# Reshaping an antibody interface against an MqsR family toxin

The target is a type II toxin-antitoxin system MqsR family toxin from Piscirickettsia, or possibly one domain of it: MIKKGTSFTKPTYCLDSIKAEFDRVESLRMTGIASRSIAELDFTLQDVVDCIQELEDNNFYKTMAPYTKGFTANHDVYKINYLEVDLYIKFQKVKDFFIVSFKEE

The starting binder is an antibody Fv: VH: QVQLQESGPGLVKPSETLSLTCTVSGSSLTGQRWHWVRQPPGKGLEGLGVILARGKTYYNSALMSRVTISKDNSKSQVSLKMSSLTAADTAVYYCARDDIVVPLDVWGQGTTVTVSS VL: DIQMTQSPSSLSASLGDRVTISCSASQGIGSSLNWYQQKPDGTVKLLIYYASRLQSGVPSRFSGSGSGTDYTLTISSLQPEDIATYYCQQNKNFLVTFGGGTKLEIK

Co-folded model of the target and the binder:
Amino acid sequence: MIKKGTSFTKPTYCLDSIKAEFDRVESLRMTGIASRSIAELDFTLQDVVDCIQELEDNNFYKTMAPYTKGFTANHDVYKINYLEVDLYIKFQKVKDFFIVSFKEE
Amino acid sequence: QVQLQESGPGLVKPSETLSLTCTVSGSSLTGQRWHWVRQPPGKGLEGLGVILARGKTYYNSALMSRVTISKDNSKSQVSLKMSSLTAADTAVYYCARDDIVVPLDVWGQGTTVTVSS
Amino acid sequence: DIQMTQSPSSLSASLGDRVTISCSASQGIGSSLNWYQQKPDGTVKLLIYYASRLQSGVPSRFSGSGSGTDYTLTISSLQPEDIATYYCQQNKNFLVTFGGGTKLEIK
Repeated sequence: MIKKGTSFTKPTYCLDSIKAEFDRVESLRMTGIASRSIAELDFTLQDVVDCIQELEDNNFYKTMAPYTKGFTANHDVYKINYLEVDLYIKFQKVKDFFIVSFKEE
Repeated sequence: QVQLQESGPGLVKPSETLSLTCTVSGSSLTGQRWHWVRQPPGKGLEGLGVILARGKTYYNSALMSRVTISKDNSKSQVSLKMSSLTAADTAVYYCARDDIVVPLDVWGQGTTVTVSS
Repeated sequence: DIQMTQSPSSLSASLGDRVTISCSASQGIGSSLNWYQQKPDGTVKLLIYYASRLQSGVPSRFSGSGSGTDYTLTISSLQPEDIATYYCQQNKNFLVTFGGGTKLEIK
């Protein structure tokens, strides 16, 4: 199936802005799918914060255009090995930043 | 809607092993964590332990030699075993779900266990 | 294990009063502090999670605050249905621990 979204080689969002938003457990915002994937990793929410704070520009993988234009936003994808797990982490901002995916790849 | 129901014996003898089952309906066990909590008569809530999504367990340090938590994903059941019972183990026993963003958000009704000769 | 100390152990207040319950942890818990209400029938309900987030369906007269080791639950105007025992609970680590509870009664 051909994907309608377009991948980009530059991030849509400033990584420092993402890290400033997700610098505390109480500031985390995530989808239900992301939270279930985090539970499957046996991570604490502090582990999630700490992992996001370890992200650098060279962890950027791709930006994905939204599947349905006009109602969602681009997703920036990062990859990092953290706590011996290869992670696929996806962020978007509509009004506020959200963790859309946080899963083992 | 997720619902939790504890079941097991109401009366057990000292030195025996308590076995309780928490049956989960409206959800599978996967992707979440499951706690056992007890409350002795007239006293507060005491966490006994937790089983994580992949099966790792953590126990209250005062009780860890006597407590085992396990789960059976296919039966949607979480189990508690506690050995070497004494009268001090008389309590209401609860199971609770940990949806890590909103912790211990769903509780069972509790089951009363009395340890007596 | 992280120890939670809750005060007072019991409290009597009049309808409409502002009620404050305190909770302290034996070490910093990074706002991983939750509050529960236990009704006299034994039913346990989450009120506040992550120190200050109000659970869905909980009246806005309930609020939480605090950071580090010290946390507070506030009921801004006490109602008859608030007769209950209140517990703080930490979840910084996987193993949760509870405060000793505060029994709230109406004068």

HC and LC mark the binder's heavy and light chains, and residues without either label belong to the target. Numbering runs sequentially along each chain and follows no antibody scheme.

The site centres on the target loop Asp42, Phe43 and Thr44 and its flanking helices. It mixes acidic residues, including Glu26, Glu40 and Asp42, with nonpolar ones such as Val25, Met30, Ile38, Ala39 and Leu45. All structures and binding outcomes here are computed, not measured. Each candidate is built from and compared with the best design so far, called the template.

## 1. LC F94R

LC Phe94 rests against Asp42, Phe43 and Thr44, and this candidate replaces it with arginine. Predicted binding is far weaker. No reliable pose emerges, but a reasonable inference is that, in these surroundings, arginine cannot make up for the ring's lost packing.

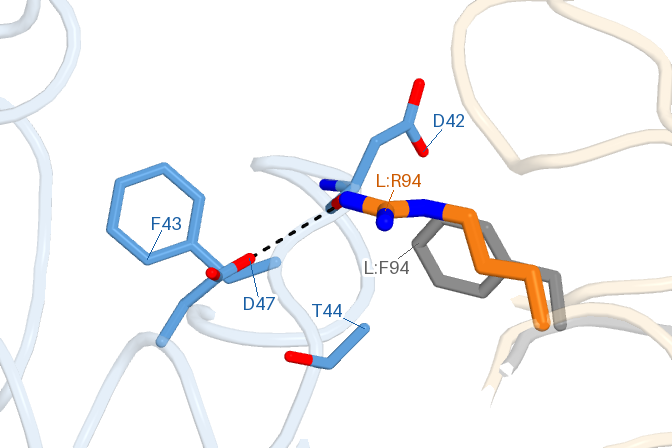
LC F94R beside target Asp42, Phe43, Thr44 and Asp47, with the old side chain gray, the new one orange and target residues blue. These views use one predicted model apiece and draw its polar contacts as dashes; the text follows the consensus of the predictions, so the two can differ.

## 2. HC L52K

Lysine replaces HC Leu52, which lies against Asp42. The candidate ranks far lower and cannot be placed with confidence. A positive charge near an aspartate looks attractive, but the shape of leucine may matter more here than charge pairing.

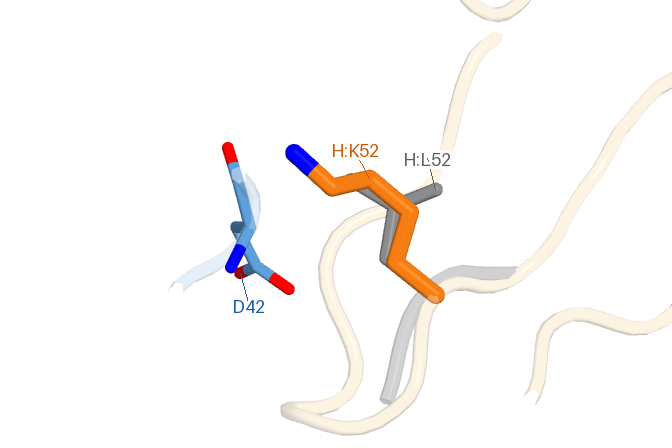
HC L52K near target Asp42, with the variant laid onto the template's pose.

## 3. LC Y50N

The ring of LC Tyr50 covers Val25, Glu26 and Leu45. With asparagine in its place, computed binding goes down. The pose is uncertain, though a short polar amide is probably a poor cover for valine and leucine.

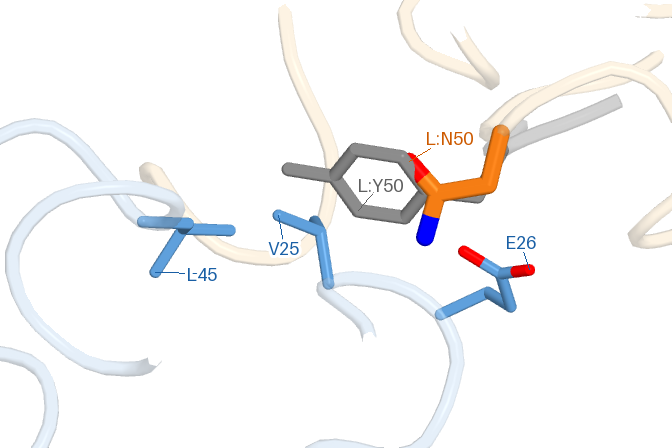
LC Y50N with target Val25, Glu26 and Leu45.

## 4. HC G31R, HC R54I and LC K92L

Here arginine replaces HC Gly31, whose backbone hydrogen-bonds to Glu40. Isoleucine replaces HC Arg54, which bonds to the Glu40 backbone and lies along Glu40, Leu41 and Asp42. Leucine replaces LC Lys92, which only grazes Thr44.

Predicted binding is much weaker, with no dependable pose. Losing the reach and hydrogen bond of HC Arg54 could contribute, but the substitutions cannot be judged separately.

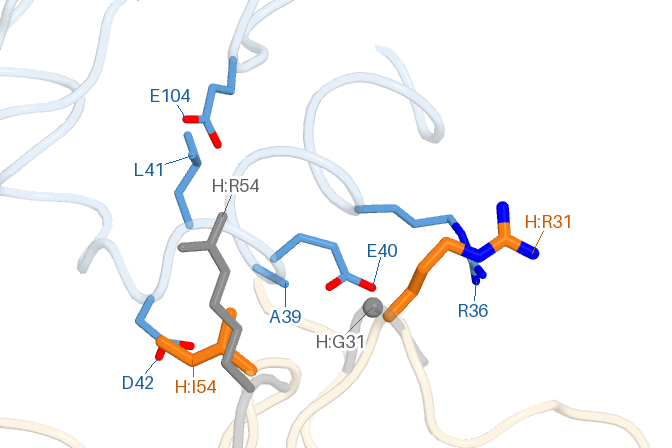
HC R54I and HC G31R laid onto the template's pose, near target Arg36, Glu40, Leu41, Asp42 and Glu104.

## 5. HC T30F

HC Thr30, in marginal contact with Glu40, becomes phenylalanine. This candidate ranks higher and becomes the template. The new ring leans on Arg36, and HC Ala53 gains contact with Ala39. Arginine offers a broad surface to an aromatic ring, so added packing at the edge of the site plausibly explains the gain.

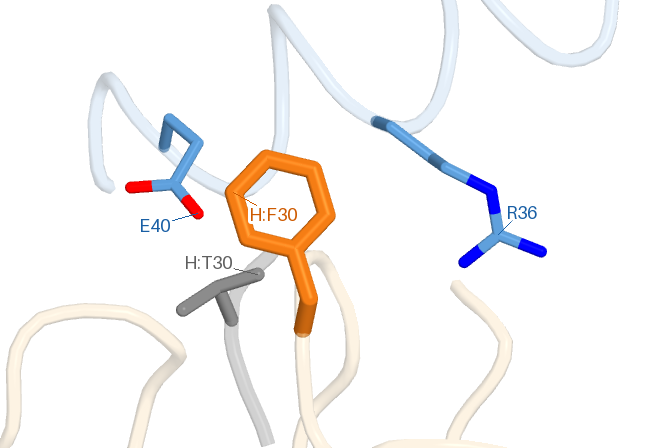
HC T30F with target Arg36 and Glu40.

## 6. HC R33W, LC R53P and LC F94R

HC Arg33, hydrogen-bonded to the Phe43 backbone, becomes tryptophan. LC Arg53, which contacts Glu26 and bonds to the backbones of Glu26 and Leu28, becomes proline. LC Phe94, on the loop from Asp42 to Thr44, again becomes arginine. Computed binding goes up, and all three substitutions are carried forward.

HC Trp33 spreads over Asp42, Phe43 and Thr44 and hydrogen-bonds to the Ala39 backbone. LC Arg94 bonds to the Asp42 backbone, touches Thr44 and forms a salt bridge with Asp47. LC Pro53 makes no lasting contact, and LC Tyr50 loses Glu26. HC Ala53 leaves Ala39, while both it and HC Arg54 gain backbone hydrogen bonds to Asp42. The salt bridge of HC Arg54 moves from Asp42 to Glu104.

LC F94R alone ranks far lower, so context matters. Perhaps tryptophan takes over the aromatic packing on the loop, freeing LC position 94 for polar bonds, although no substitution can be credited individually.

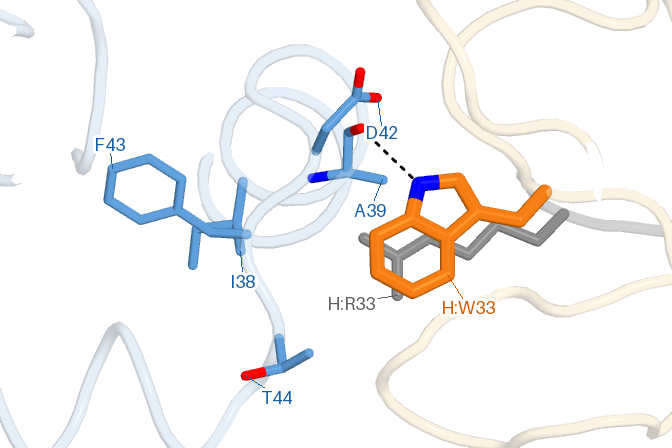
HC R33W with target Ile38, Ala39, Asp42, Phe43 and Thr44.

## 7. HC A53R

HC Ala53 sits against Glu40 and bonds through its backbone to Asp42. Substituting arginine sends computed binding sharply down and leaves the pose unresolved. There is probably too little room for a long side chain, however acidic the neighbours.

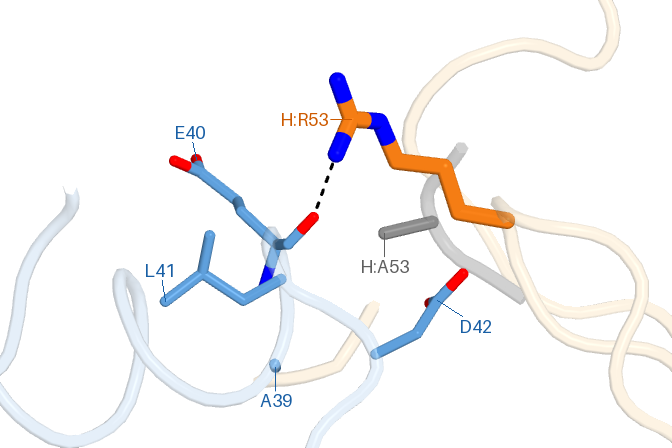
HC A53R with target Ala39, Glu40, Leu41 and Asp42.

## 8. HC F30Y, HC G31Y and LC S31Y

Tyrosine enters three positions. In the current template HC Phe30 just brushes Glu40, the HC Gly31 backbone bonds to Glu40, and LC Ser31 hydrogen-bonds to Glu26. The candidate ranks lower.

HC Tyr30 has no consistent partner, HC Tyr31 lies on Arg36 and Glu40, and LC Tyr31 meets Arg24 and Glu26. The new packing may not repay the lost hydrogen bonds.

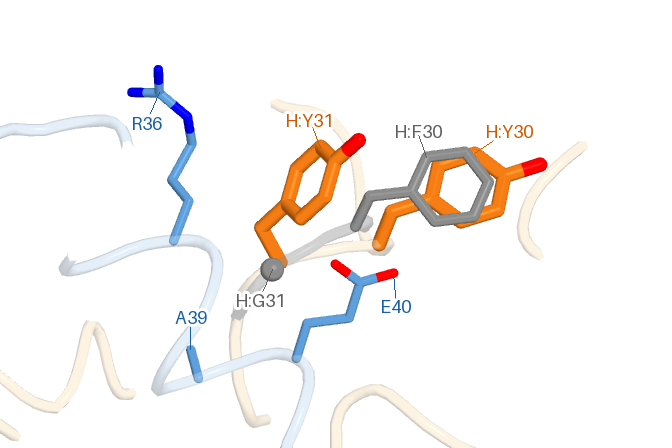
HC G31Y and HC F30Y with target Arg36, Ala39 and Glu40.

## 9. LC G30R

Arginine replaces LC Gly30, which skims Val25, Glu26 and Gln46. Predicted binding is stronger, and the substitution joins the template. LC Arg30 settles against Gln46, while LC Tyr50 regains Glu26. The long side chain likely supplies contact that glycine cannot, and its charge may suit the acidic surroundings, though no salt bridge appears.

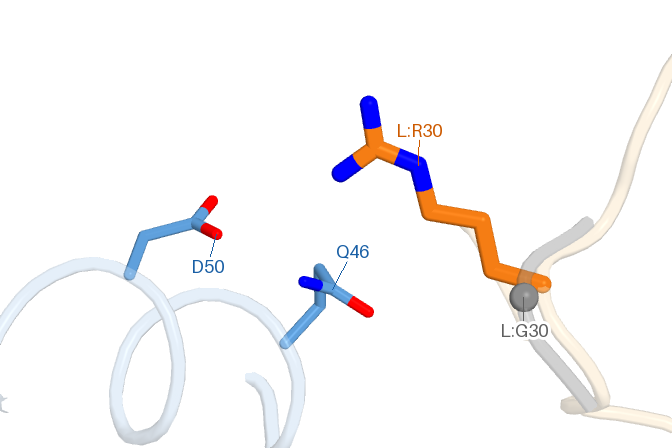
LC G30R with target Gln46 and Asp50.

## 10. LC Y50F

This substitution removes the hydroxyl from LC Tyr50, which contacts Val25, Glu26 and Leu45. Computed binding goes down. Phenylalanine keeps Val25 and Leu45 but loses Glu26. Together with LC Y50N, this suggests that the position benefits from both a ring and a polar tip.

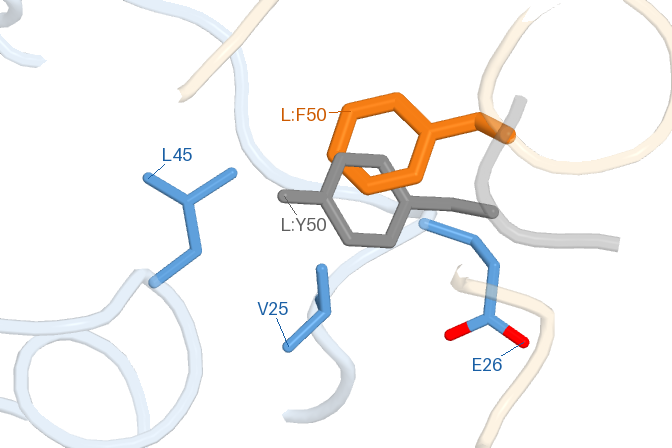
LC Y50F with target Val25, Glu26 and Leu45.

## 11. LC R94K

LC Arg94 bonds to the Asp42 backbone, touches Thr44 and pairs with Asp47. With lysine, which has the same charge, the candidate ranks lower. The Asp42 and Thr44 contacts survive, but the salt bridge does not. Arginine's longer reach and branched tip probably let it engage both aspartate residues at once.

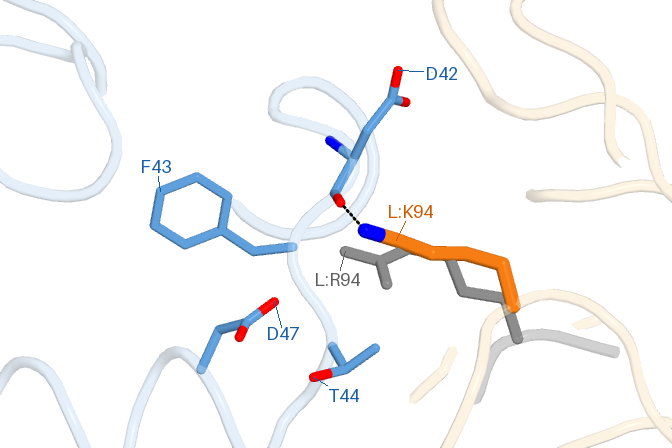
LC R94K with target Asp42, Phe43, Thr44 and Asp47.

## 12. LC R30Q, LC S31F and LC S32N

Three neighbours change together. LC Arg30 rests on Gln46, LC Ser31 lightly touches Val25 and Glu26, and LC Ser32 grazes Val25. Predicted binding is far weaker.

LC Gln30 still meets Gln46, LC Phe31 reaches Arg24, and LC Asn32 contacts Val25 and hydrogen-bonds to Gln46. These contacts do not explain the drop, though the lost positive charge is one possible factor.

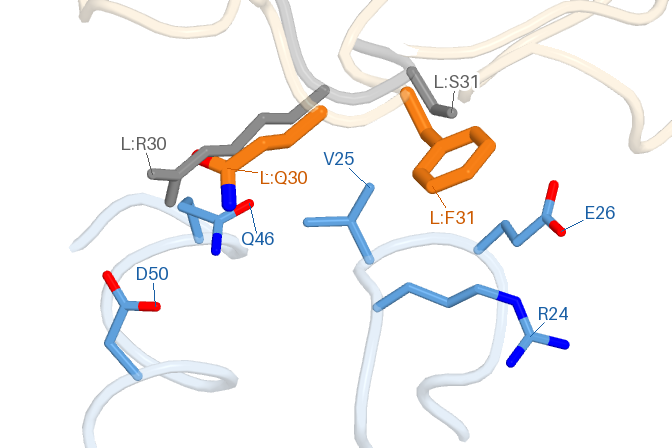
LC R30Q and LC S31F with target Arg24, Val25, Glu26, Gln46 and Asp50.

## 13. HC I100S

HC Ile100 nestles against Ile38, Ala39 and Leu45. When it becomes serine, computed binding falls steeply and no trustworthy pose remains. A small polar side chain presumably leaves this hydrophobic patch uncovered.

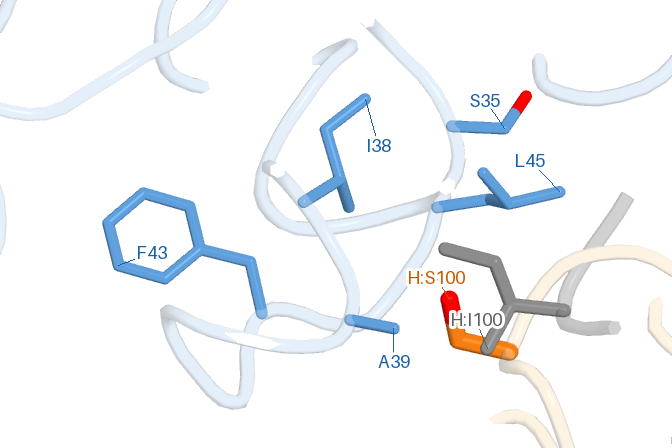
HC I100S with target Ser35, Ile38, Ala39, Phe43 and Leu45.

## 14. HC G31K, HC I100L and LC Y50S

These substitutions affect HC Gly31 at Glu40, HC Ile100 on the hydrophobic patch, and LC Tyr50 over Val25, Glu26 and Leu45. The candidate ranks far lower.

The binder adopts a different pose, where HC Lys31 and LC Ser50 have no stable contacts and HC Leu100 only brushes Thr44. Disturbing several anchors together may undermine the original arrangement.

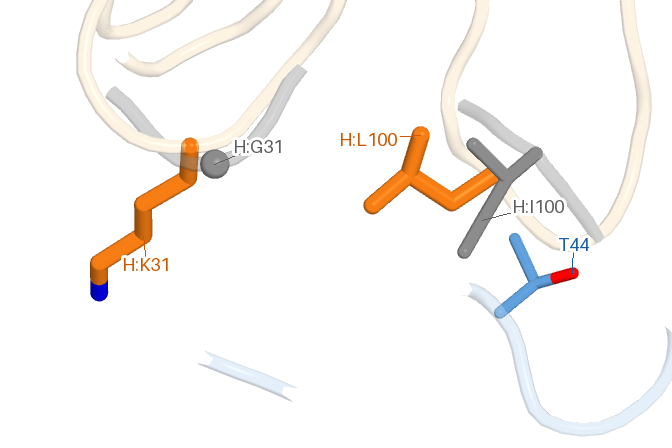
HC I100L and HC G31K with target Thr44, the old binder laid onto the new pose.

## 15. HC L52F, HC I100L and LC K92S

HC Leu52, against Asp42, becomes phenylalanine, and HC Ile100, on the hydrophobic patch, becomes leucine. LC Lys92, at the fringe of Thr44, becomes serine. Computed binding goes down by a wide margin.

Both HC replacements keep their partners, while LC Ser92 has no steady one. LC Arg30 gains a hydrogen bond to Gln46, and LC Arg94 loses its bond to the Asp42 backbone. Such modest changes do not readily account for so large a loss.

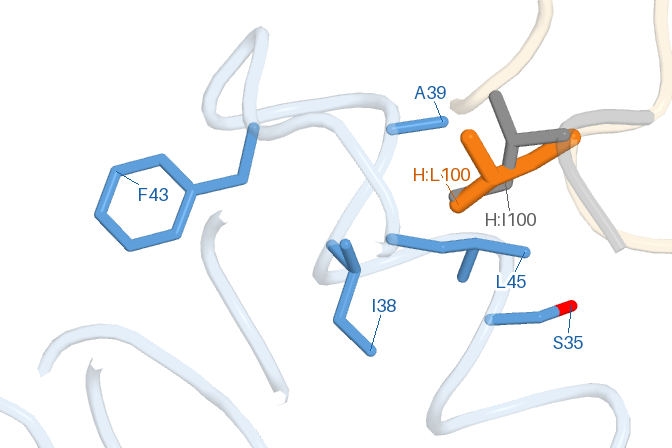
HC I100L with target Ser35, Ile38, Ala39, Phe43 and Leu45.

## 16. HC A53L

Leucine replaces HC Ala53, with its Glu40 contact and backbone bond to Asp42. Predicted binding is much weaker, and the binder's placement is uncertain. Since charged arginine and nonpolar leucine fare alike, size is the likely problem.

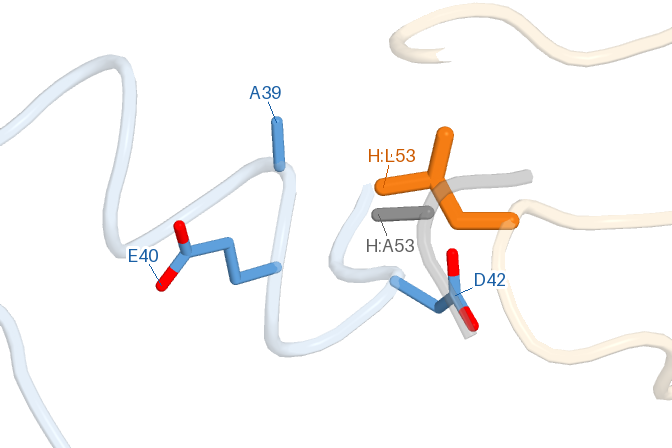
HC A53L with target Ala39, Glu40 and Asp42.

## 17. HC I100K

HC Ile100, the partner of Ile38, Ala39 and Leu45, now becomes lysine. The candidate ranks lower. The pose changes, with HC Lys100 against Thr44, perhaps because burying a charge on the nonpolar patch is costly.

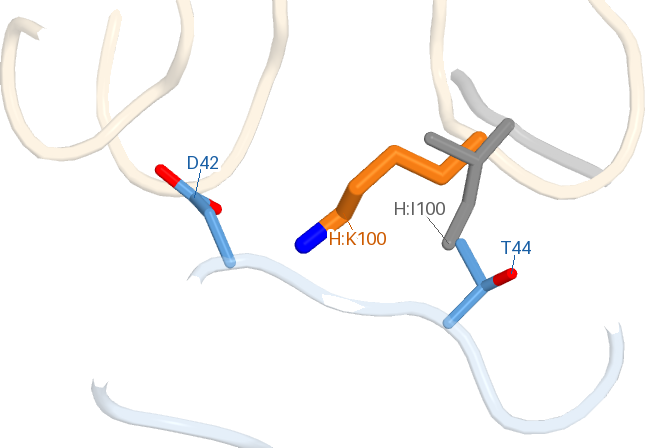
HC I100K with target Asp42 and Thr44, the old binder laid onto the new pose.

## 18. HC L52H

Histidine takes the place of HC Leu52 beside Asp42. Computed binding drops sharply. HC His52 touches Asp42 and hydrogen-bonds to it, but HC Arg54 loses its packing against Leu41 and Asp42. As with lysine, a polar partner for the aspartate seems a poor trade for leucine's fit.

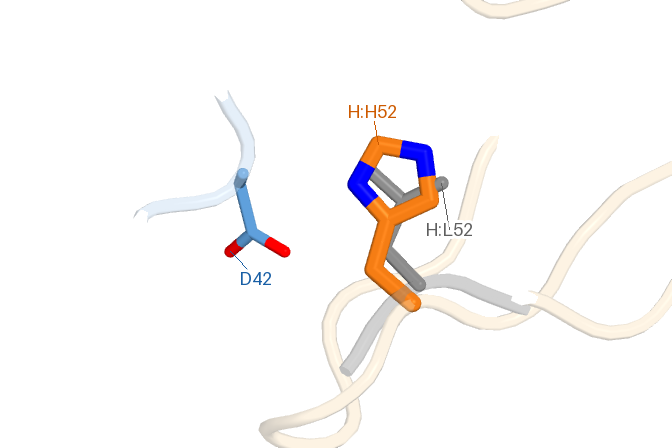
HC L52H with target Asp42.

## The resulting design and what the target favors

Candidate 9 is the best overall and ranks far higher than the start, with a moderately confident predicted interface. It carries HC T30F, HC R33W, LC G30R, LC R53P and LC F94R.

Its sequence is: VH: QVQLQESGPGLVKPSETLSLTCTVSGSSLFGQWWHWVRQPPGKGLEGLGVILARGKTYYNSALMSRVTISKDNSKSQVSLKMSSLTAADTAVYYCARDDIVVPLDVWGQGTTVTVSS VL: DIQMTQSPSSLSASLGDRVTISCSASQGIRSSLNWYQQKPDGTVKLLIYYASPLQSGVPSRFSGSGSGTDYTLTISSLQPEDIATYYCQQNKNRLVTFGGGTKLEIK

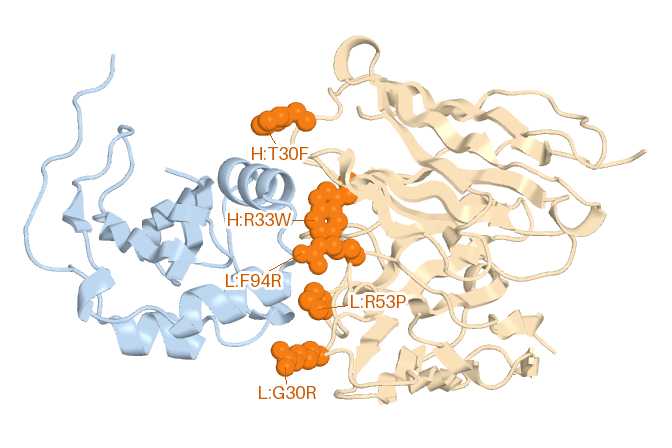
The final complex, with the target pale blue, the binder pale orange and side chains that differ from the start as orange spheres.

The predictions favor nonpolar cover for the target's nonpolar surface. HC Ile100 serves Ile38, Ala39 and Leu45, while LC Tyr50 spans Val25, Leu45 and Glu26 with its ring and hydroxyl. HC Val101 contacts Met30, though no candidate tests it.

Around the central loop, they favor aromatic HC Trp33 and an LC Arg94 that reaches Asp47, a pairing introduced together with LC Pro53. Beside Glu40 and Asp42, they favor leucine at HC 52 and a small residue at HC 53, with HC Gly31 and HC Arg54 retained for their hydrogen bonds. At the edges, larger side chains help: HC Phe30, which ends up against Glu40, and LC Arg30 against Gln46.

The predictions disfavor bulk at HC 53, serine or lysine at HC 100, lysine or histidine at HC 52, and even the conservative LC Y50F and LC R94K. Positive charge alone is not enough for this acidic site, and appears to help only where the side chain fits and the surrounding packing is preserved.